# Reading a nanobody interface with SpoVG

A glutamate on a helix of the septation protein SpoVG, from Ignavibacteriota, sits where two loops of a designed nanobody meet, touched by two of the binder's tyrosines and a serine. Every structure here is modelled, and every effect on binding is a computed judgment of the modelled interface rather than a measurement.

Target sequence: MTISRLFIYDGAAGNTKAFVDLETNEGVILKGFKLILGPTGLFVGAPSEKGKDGKWRESVIIPKEMRDDINRMVVGEYEKQRTGSSGSQLPADDGRDLPF

Starting nanobody: QVQLVESGGGLVQAGGSLRLSCAASGYTIDYNPVGWFRQAPGKEREGVAAMYPASGTLLYADSVKGRFTISRDKGKNTVYLQMDSLKPEDTATYYCAAIIYSGGRPRPAHWGQGTQVTVSS

Predicted starting complex, target first:
Amino acid sequence: MTISRLFIYDGAAGNTKAFVDLETNEGVILKGFKLILGPTGLFVGAPSEKGKDGKWRESVIIPKEMRDDINRMVVGEYEKQRTGSSGSQLPADDGRDLPF
Amino acid sequence: QVQLVESGGGLVQAGGSLRLSCAASGYTIDYNPVGWFRQAPGKEREGVAAMYPASGTLLYADSVKGRFTISRDKGKNTVYLQMDSLKPEDTATYYCAAIIYSGGRPRPAHWGQGTQVTVSS
Repeated sequence: MTISRLFIYDGAAGNTKAFVDLETNEGVILKGFKLILGPTGLFVGAPSEKGKDGKWRESVIIPKEMRDDINRMVVGEYEKQRTGSSGSQLPADDGRDLPF
Repeated sequence: QVQLVESGGGLVQAGGSLRLSCAASGYTIDYNPVGWFRQAPGKEREGVAAMYPASGTLLYADSVKGRFTISRDKGKNTVYLQMDSLKPEDTATYYCAAIIYSGGRPRPAHWGQGTQVTVSS
């Protein structure tokens, strides 16, 4: 499983940080994954569709044992693209998003 | 509930070494970044080191490069700061924090309570 495409999303709405497409070893491209900032950090959310009963369900189900590897791969690529290949600085305590 | 707890601080002579630990719960350090920060009395809290485990990136403040090493144990979900060749100027309260992307930039969050490091001359 590899990244077919990662598109950083800096929009104001929601917790979505990137849109992601994944490619299987067989060459199948699975579109519509998202990199999401959850309460416990970044994770990859599977694509979902609205069913006839009005409920949202995942259209792609990733086996539990694969989820950490996919999260690590996508988070790593996101970080590389956000920080660039040079000149990264330490995160600063700028008084925002602090425990208080 | 993300919780980070520092330990390993103490009193040490100049030139000595300490290893700090940051035990995390509710926040996997397998692919989520953690930073070490410090605050001396009367000064602003400053970044010391950061680890981005998913990309493999390690960052250090210029003042600690070559003396401090950040590392982790995934099995214990714990991040370490090995501090060697300690100087009196390293005296501070040391904090670990999660690193969260907010406003398009990495920012510290979920601060621990801190552990005191005192380096005597």

Numbering runs sequentially along each chain, without an antibody scheme. The glutamate is target E79, and the site also takes in neighboring strands, a short loop around T40 and the target's tail. Each round makes substitutions in the current lead, the best design so far, and is compared with it.

## Round 1: D30R

Might the D30R variant be expected to bind more poorly?

Prediction: Yes, poorer binding is expected. Binder D30, in CDR1, forms a salt bridge with target R72 while lying near the like-charged D68. With arginine, no reliable pose emerges. Reversing the charge probably costs more at R72 than it recovers at D68.

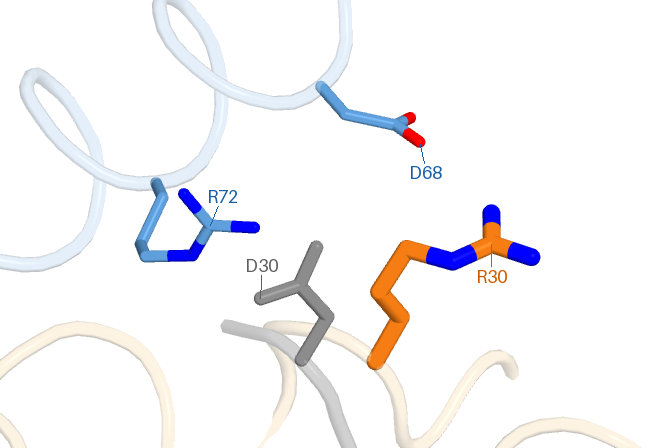
D30R beside target D68 and R72, with the old side chain gray, the new one orange and target residues blue. Here and below, any dashes link polar atoms that lie close in one sampled model; the description keeps to bonds found in a majority of the models.

## Round 2: Y101E

Does Y101E bring about stronger binding than the current lead's?

Prediction: No, binding weakens greatly. Binder Y101, in CDR3, rests against target L42, Y78, E79 and R82, whereas the glutamate variant finds no dependable placement. It likely misses the broad ring, and its charge may also repel target E79.

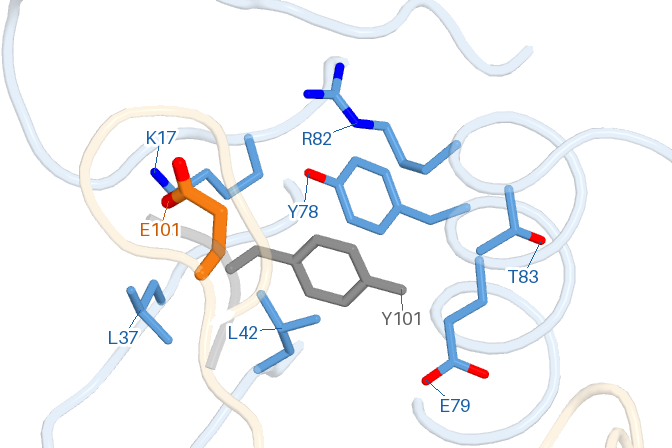
Y101E overlaid on the earlier pose, with target L42, Y78, E79 and R82.

## Round 3: Y52V

Can the Y52V variant out-bind the current lead?

Prediction: No, it falls far short. Binder Y52, in CDR2, lies against target E79. With valine the complex becomes uncertain, perhaps because a short, branched side chain cannot reach the helix.

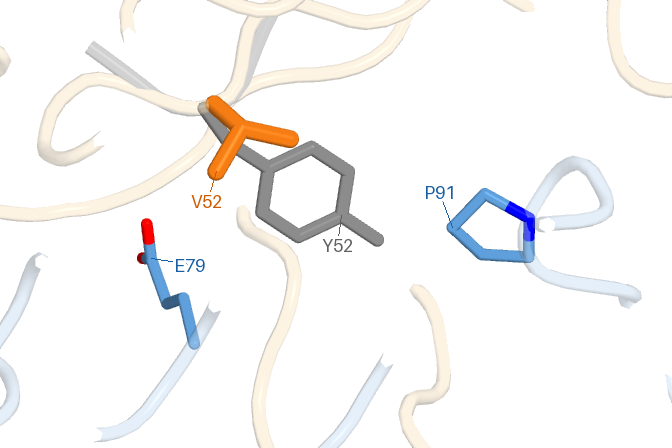
Y52V overlaid on the earlier pose, with target E79 and P91.

## Round 4: S55M

If the binder carried S55M, would its binding get stronger?

Prediction: No, it would weaken instead. Binder S55, in CDR2, hydrogen-bonds to target E79 through both backbone and side chain, and touches K80. Methionine yields no convincing pose. It lacks the hydroxyl and may crowd this close approach.

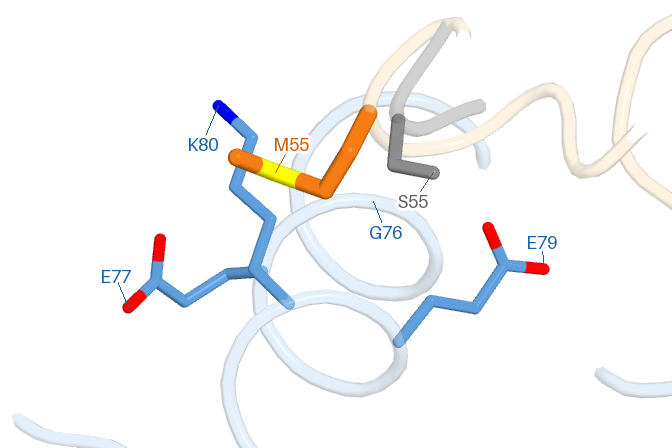
S55M overlaid on the earlier pose, with target G76, E79 and K80.

## Round 5: S102Y and G104V

Would S102Y and G104V together tighten or loosen the grip on the target?

Prediction: Tighten it, by a wide margin. In CDR3, S102 has no lasting contact and G104 only grazes target R82. The new Y102 meets target L37, L98 and F100, and its backbone hydrogen-bonds to K17. V104 settles against target R82, and binder P108 gains contact with target P91.

Added nonpolar packing plausibly explains the gain, though neither substitution is tested alone. Both enter the current lead.

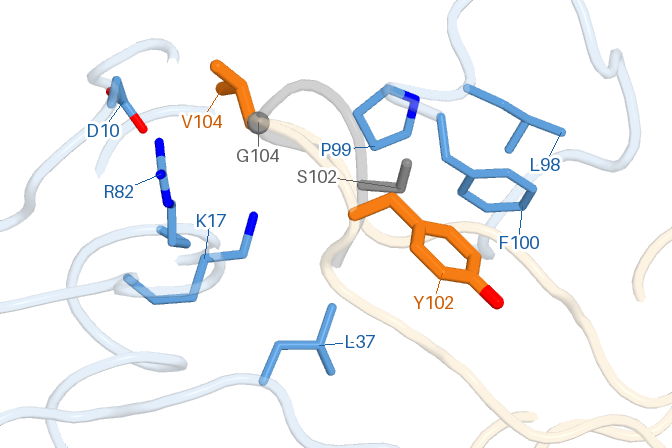
S102Y and G104V with target K17, L37, R82, L98 and F100.

## Round 6: L59P

Might the L59P variant be expected to bind more poorly?

Prediction: Yes, binding should be poorer. Binder L59, in CDR2, lies on S88 and L90 of the target's tail. Proline keeps L90 but trades S88 for Q89, while binder S55 loses touch with target G76. Proline's constrained backbone may disturb the way CDR2 sits.

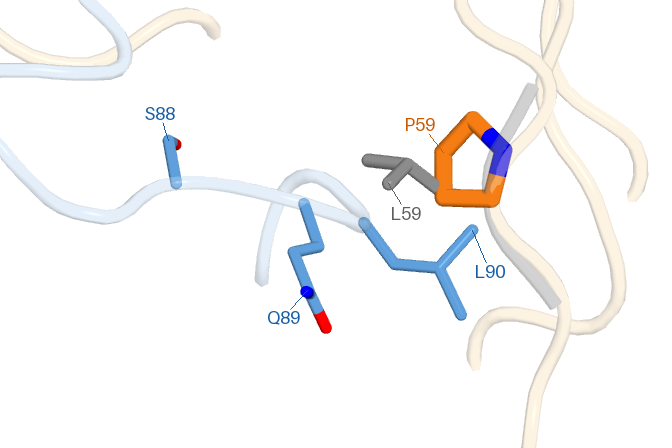
L59P with target S88, Q89 and L90.

## Round 7: R107Y

Does R107Y bring about stronger binding than the current lead's?

Prediction: No, binding weakens sharply. Binder R107, in CDR3, forms a salt bridge with target D94 and touches L98. The tyrosine variant cannot be placed reliably, suggesting that a long, flexible, positive side chain suits this aspartate-rich tail better than a ring.

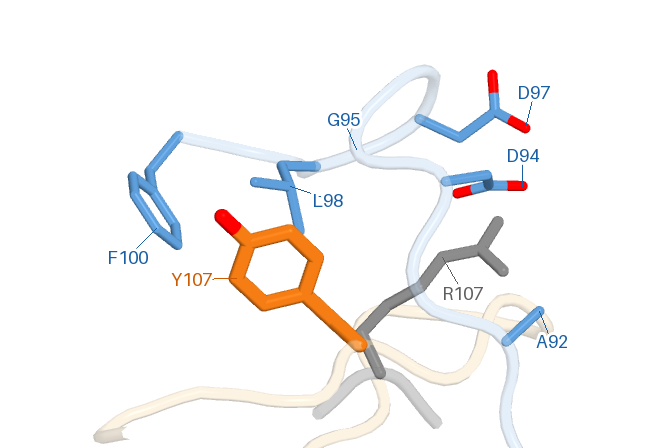
R107Y overlaid on the earlier pose, with target D94, D97 and L98.

## Round 8: Y52H

Can the Y52H variant out-bind the current lead?

Prediction: No, it falls a long way short. Binder Y52 still rests on target E79, and histidine, like valine, leaves the pose unresolved. A smaller ring seems insufficient, so tyrosine's full size may matter.

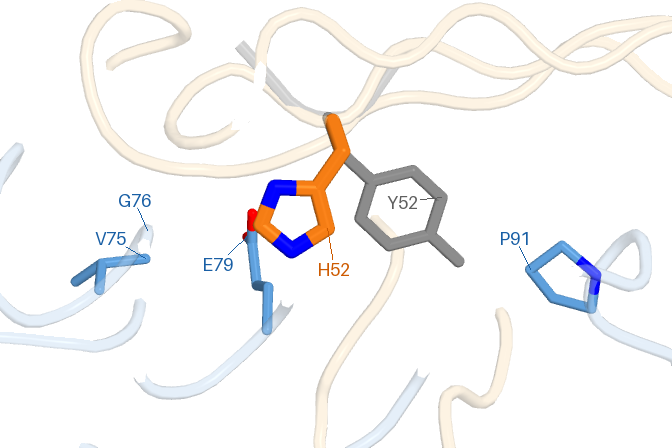
Y52H overlaid on the earlier pose, with target V75, E79 and P91.

## Round 9: G26T

If the binder carried G26T, would its binding get stronger?

Prediction: Yes, it would get stronger. Binder G26, in CDR1, only brushes target T40. Threonine lies against target P39 and hydrogen-bonds to its backbone. Binder V2 also reaches P39, and binder T28 and N32 bond to the backbone of target T40, although binder S55 slips from target G76 and K80.

A small polar side chain appears to help CDR1 engage this loop's exposed backbone. G26T joins the current lead.

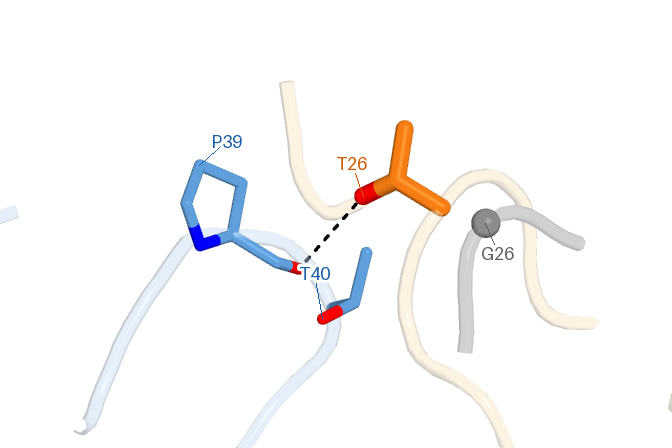
G26T with target P39 and T40.

## Round 10: Y27R

Would Y27R tighten or loosen the grip on the target?

Prediction: Loosen it, considerably. Binder Y27, in CDR1, lies over target G41, whereas arginine makes only glancing contact with target D68. The contacts of binder V2 and T26 with target P39 disappear, as does binder T28's bond to target T40. The ring probably helps seat this whole stretch.

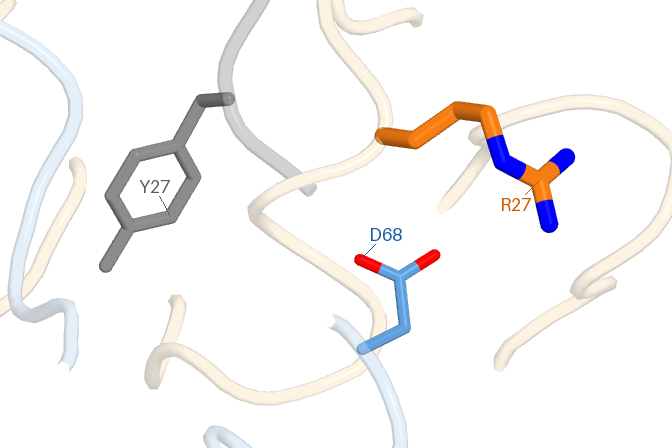
Y27R with target D68, the old binder overlaid on the new pose.

## Round 11: L59I and R107H

Might a variant with L59I and R107H be expected to bind more poorly?

Prediction: Yes, much poorer binding is expected. Binder L59 touches target S88 and L90, while binder R107 pairs with target D94 near the like-charged R96. The double variant has no trustworthy pose. Losing arginine would fit round 7, but isoleucine's different branching could also contribute.

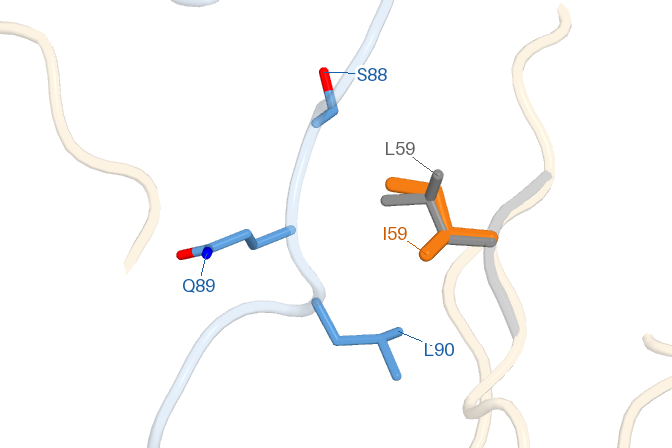
L59I overlaid on the earlier pose, with target S88, Q89 and L90.

## Round 12: Y101H

Does Y101H bring about stronger binding than the current lead's?

Prediction: No, binding becomes far weaker. Binder Y101 now contacts target Y78, E79 and R82, and its backbone bonds to K17. Histidine gives no settled complex. Since both glutamate and this mostly neutral ring fare badly, lost packing is a likelier common cause than charge.

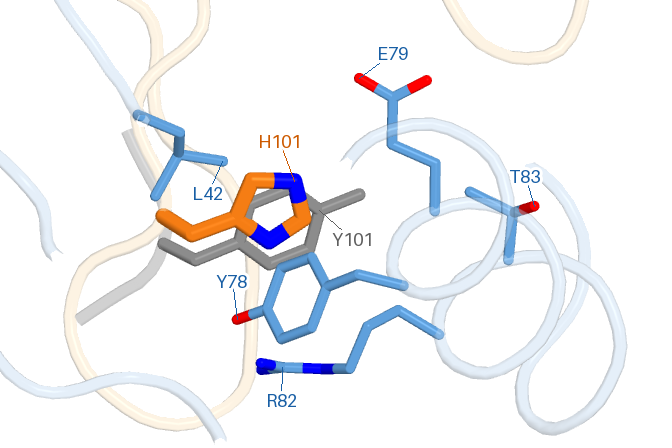
Y101H with target L42, Y78, E79 and R82.

## Round 13: P108A

Can the P108A variant out-bind the current lead?

Prediction: No, it falls short. Binder P108, in CDR3, lies along target P91, A92 and D93, while alanine holds no consistent contact. Binder P106 picks up target P91, among other shifts, but binder S55 loses a hydrogen bond to target E79 and binder Y101 stops touching it. Proline likely supplies both a packing surface and loop shape.

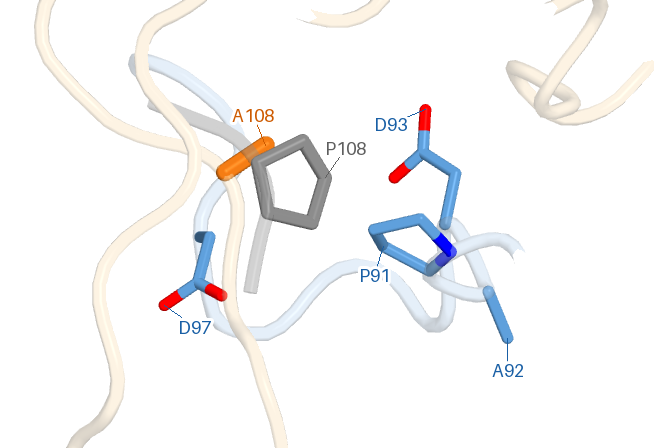
P108A with target P91, A92, D93 and D97.

## Round 14: Y102D

If the binder carried Y102D, would its binding get stronger?

Prediction: No, it would weaken greatly. Binder Y102 sits among target L37, L98 and P99. Aspartate leaves the placement in doubt, probably because a short, charged side chain suits these nonpolar neighbors poorly.

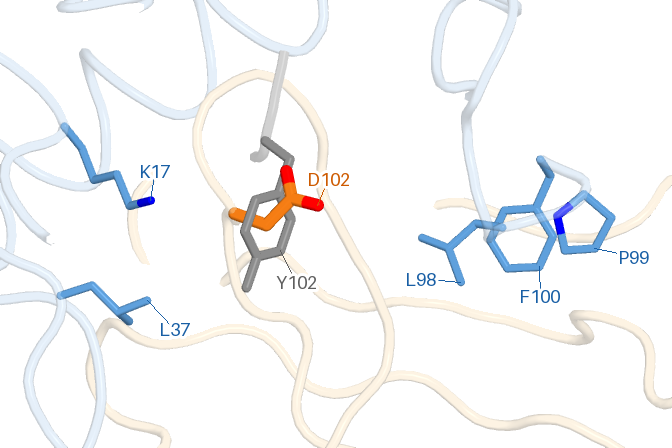
Y102D with target K17, L37, L98, P99 and F100.

## Round 15: N32H

Would N32H tighten or loosen the grip on the target?

Prediction: Tighten it. Binder N32, in CDR1, touches target G41 and L42 and hydrogen-bonds to the backbones of T40 and L42. Histidine keeps all but the T40 bond. Binder S55 regains target G76 and K80, and binder V2 moves from target P39 to T40. Binder T26 loses its bond to target P39, and binder Y27 leaves target G41.

The ring may fit more snugly, but these mixed changes do not clearly explain the gain. N32H joins the current lead.

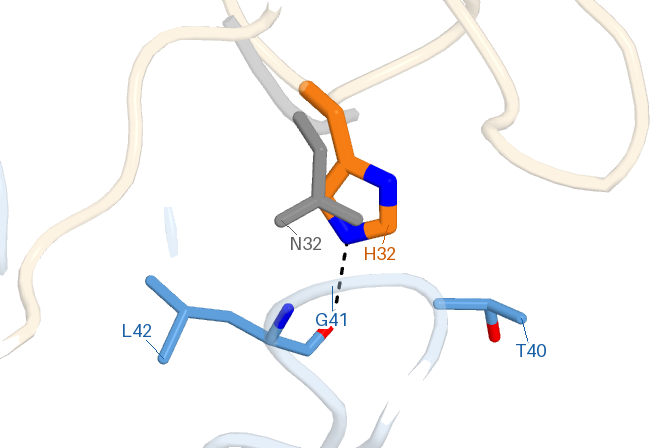
N32H with target T40, G41 and L42.

## Round 16: T28D

Might the T28D variant be expected to bind more poorly?

Prediction: Yes, and by a large margin. Neither threonine nor aspartate at this CDR1 position keeps a regular target contact. Binder H32 loses its packing against target L42, while binder D30 moves away from target D68 and binder R107 gains a salt bridge to target D97. The contacts leave so large a drop unexplained, though a change in CDR1's shape is possible.

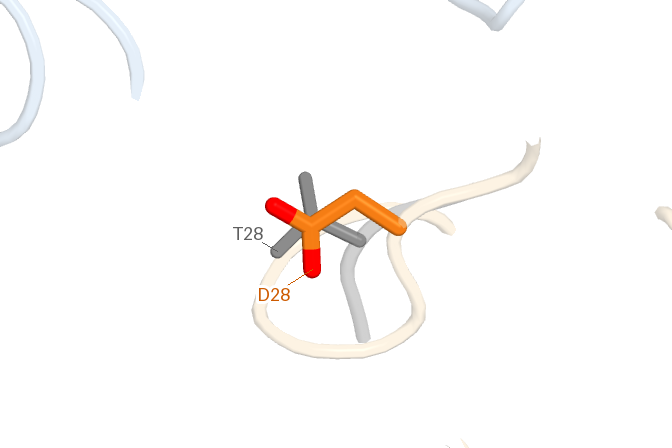
T28D, with no target residue close enough to be drawn.

## What this target wants

The best design carries G26T, N32H, S102Y and G104V. It has a confidently modelled interface and is predicted to bind far better than the starting nanobody.

Final nanobody: QVQLVESGGGLVQAGGSLRLSCAASTYTIDYHPVGWFRQAPGKEREGVAAMYPASGTLLYADSVKGRFTISRDKGKNTVYLQMDSLKPEDTATYYCAAIIYYGVRPRPAHWGQGTQVTVSS

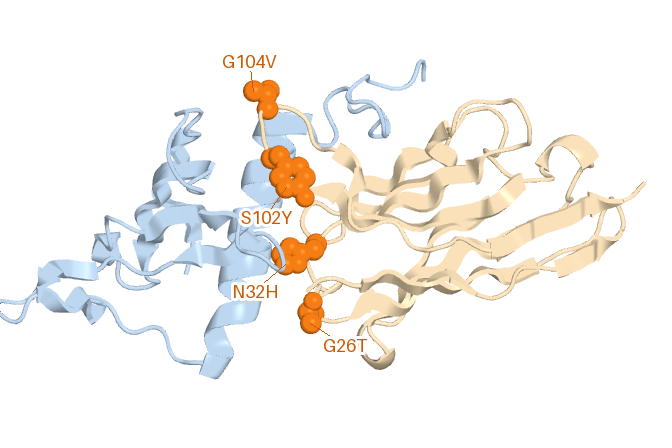
The final complex, with the target pale blue, the binder pale orange and the changed side chains as orange spheres.

Around target E79, the predictions favor full-sized tyrosines at binder positions 52 and 101 and a small hydrogen-bonding serine at 55. In CDR3 they favor tyrosine at 102 against target L37, together with valine at 104 against target R82. Along the tail they prefer binder L59, P108 and R107, although the arginine's final contact is with target G95 and its salt bridge is not constant.

In CDR1, the predictions favor threonine at 26 and 28, tyrosine at 27, an acid at 30 facing target R72, and histidine at 32 bonding to the backbone of target L42. They disfavor shrinking the tyrosines at 52, 101 and 102 or putting a charge at 27, 28, 101 or 102. Other changes to avoid are charge reversal at 30, bulk at 55, proline at 59, a ring at 107 and loss of the proline at 108.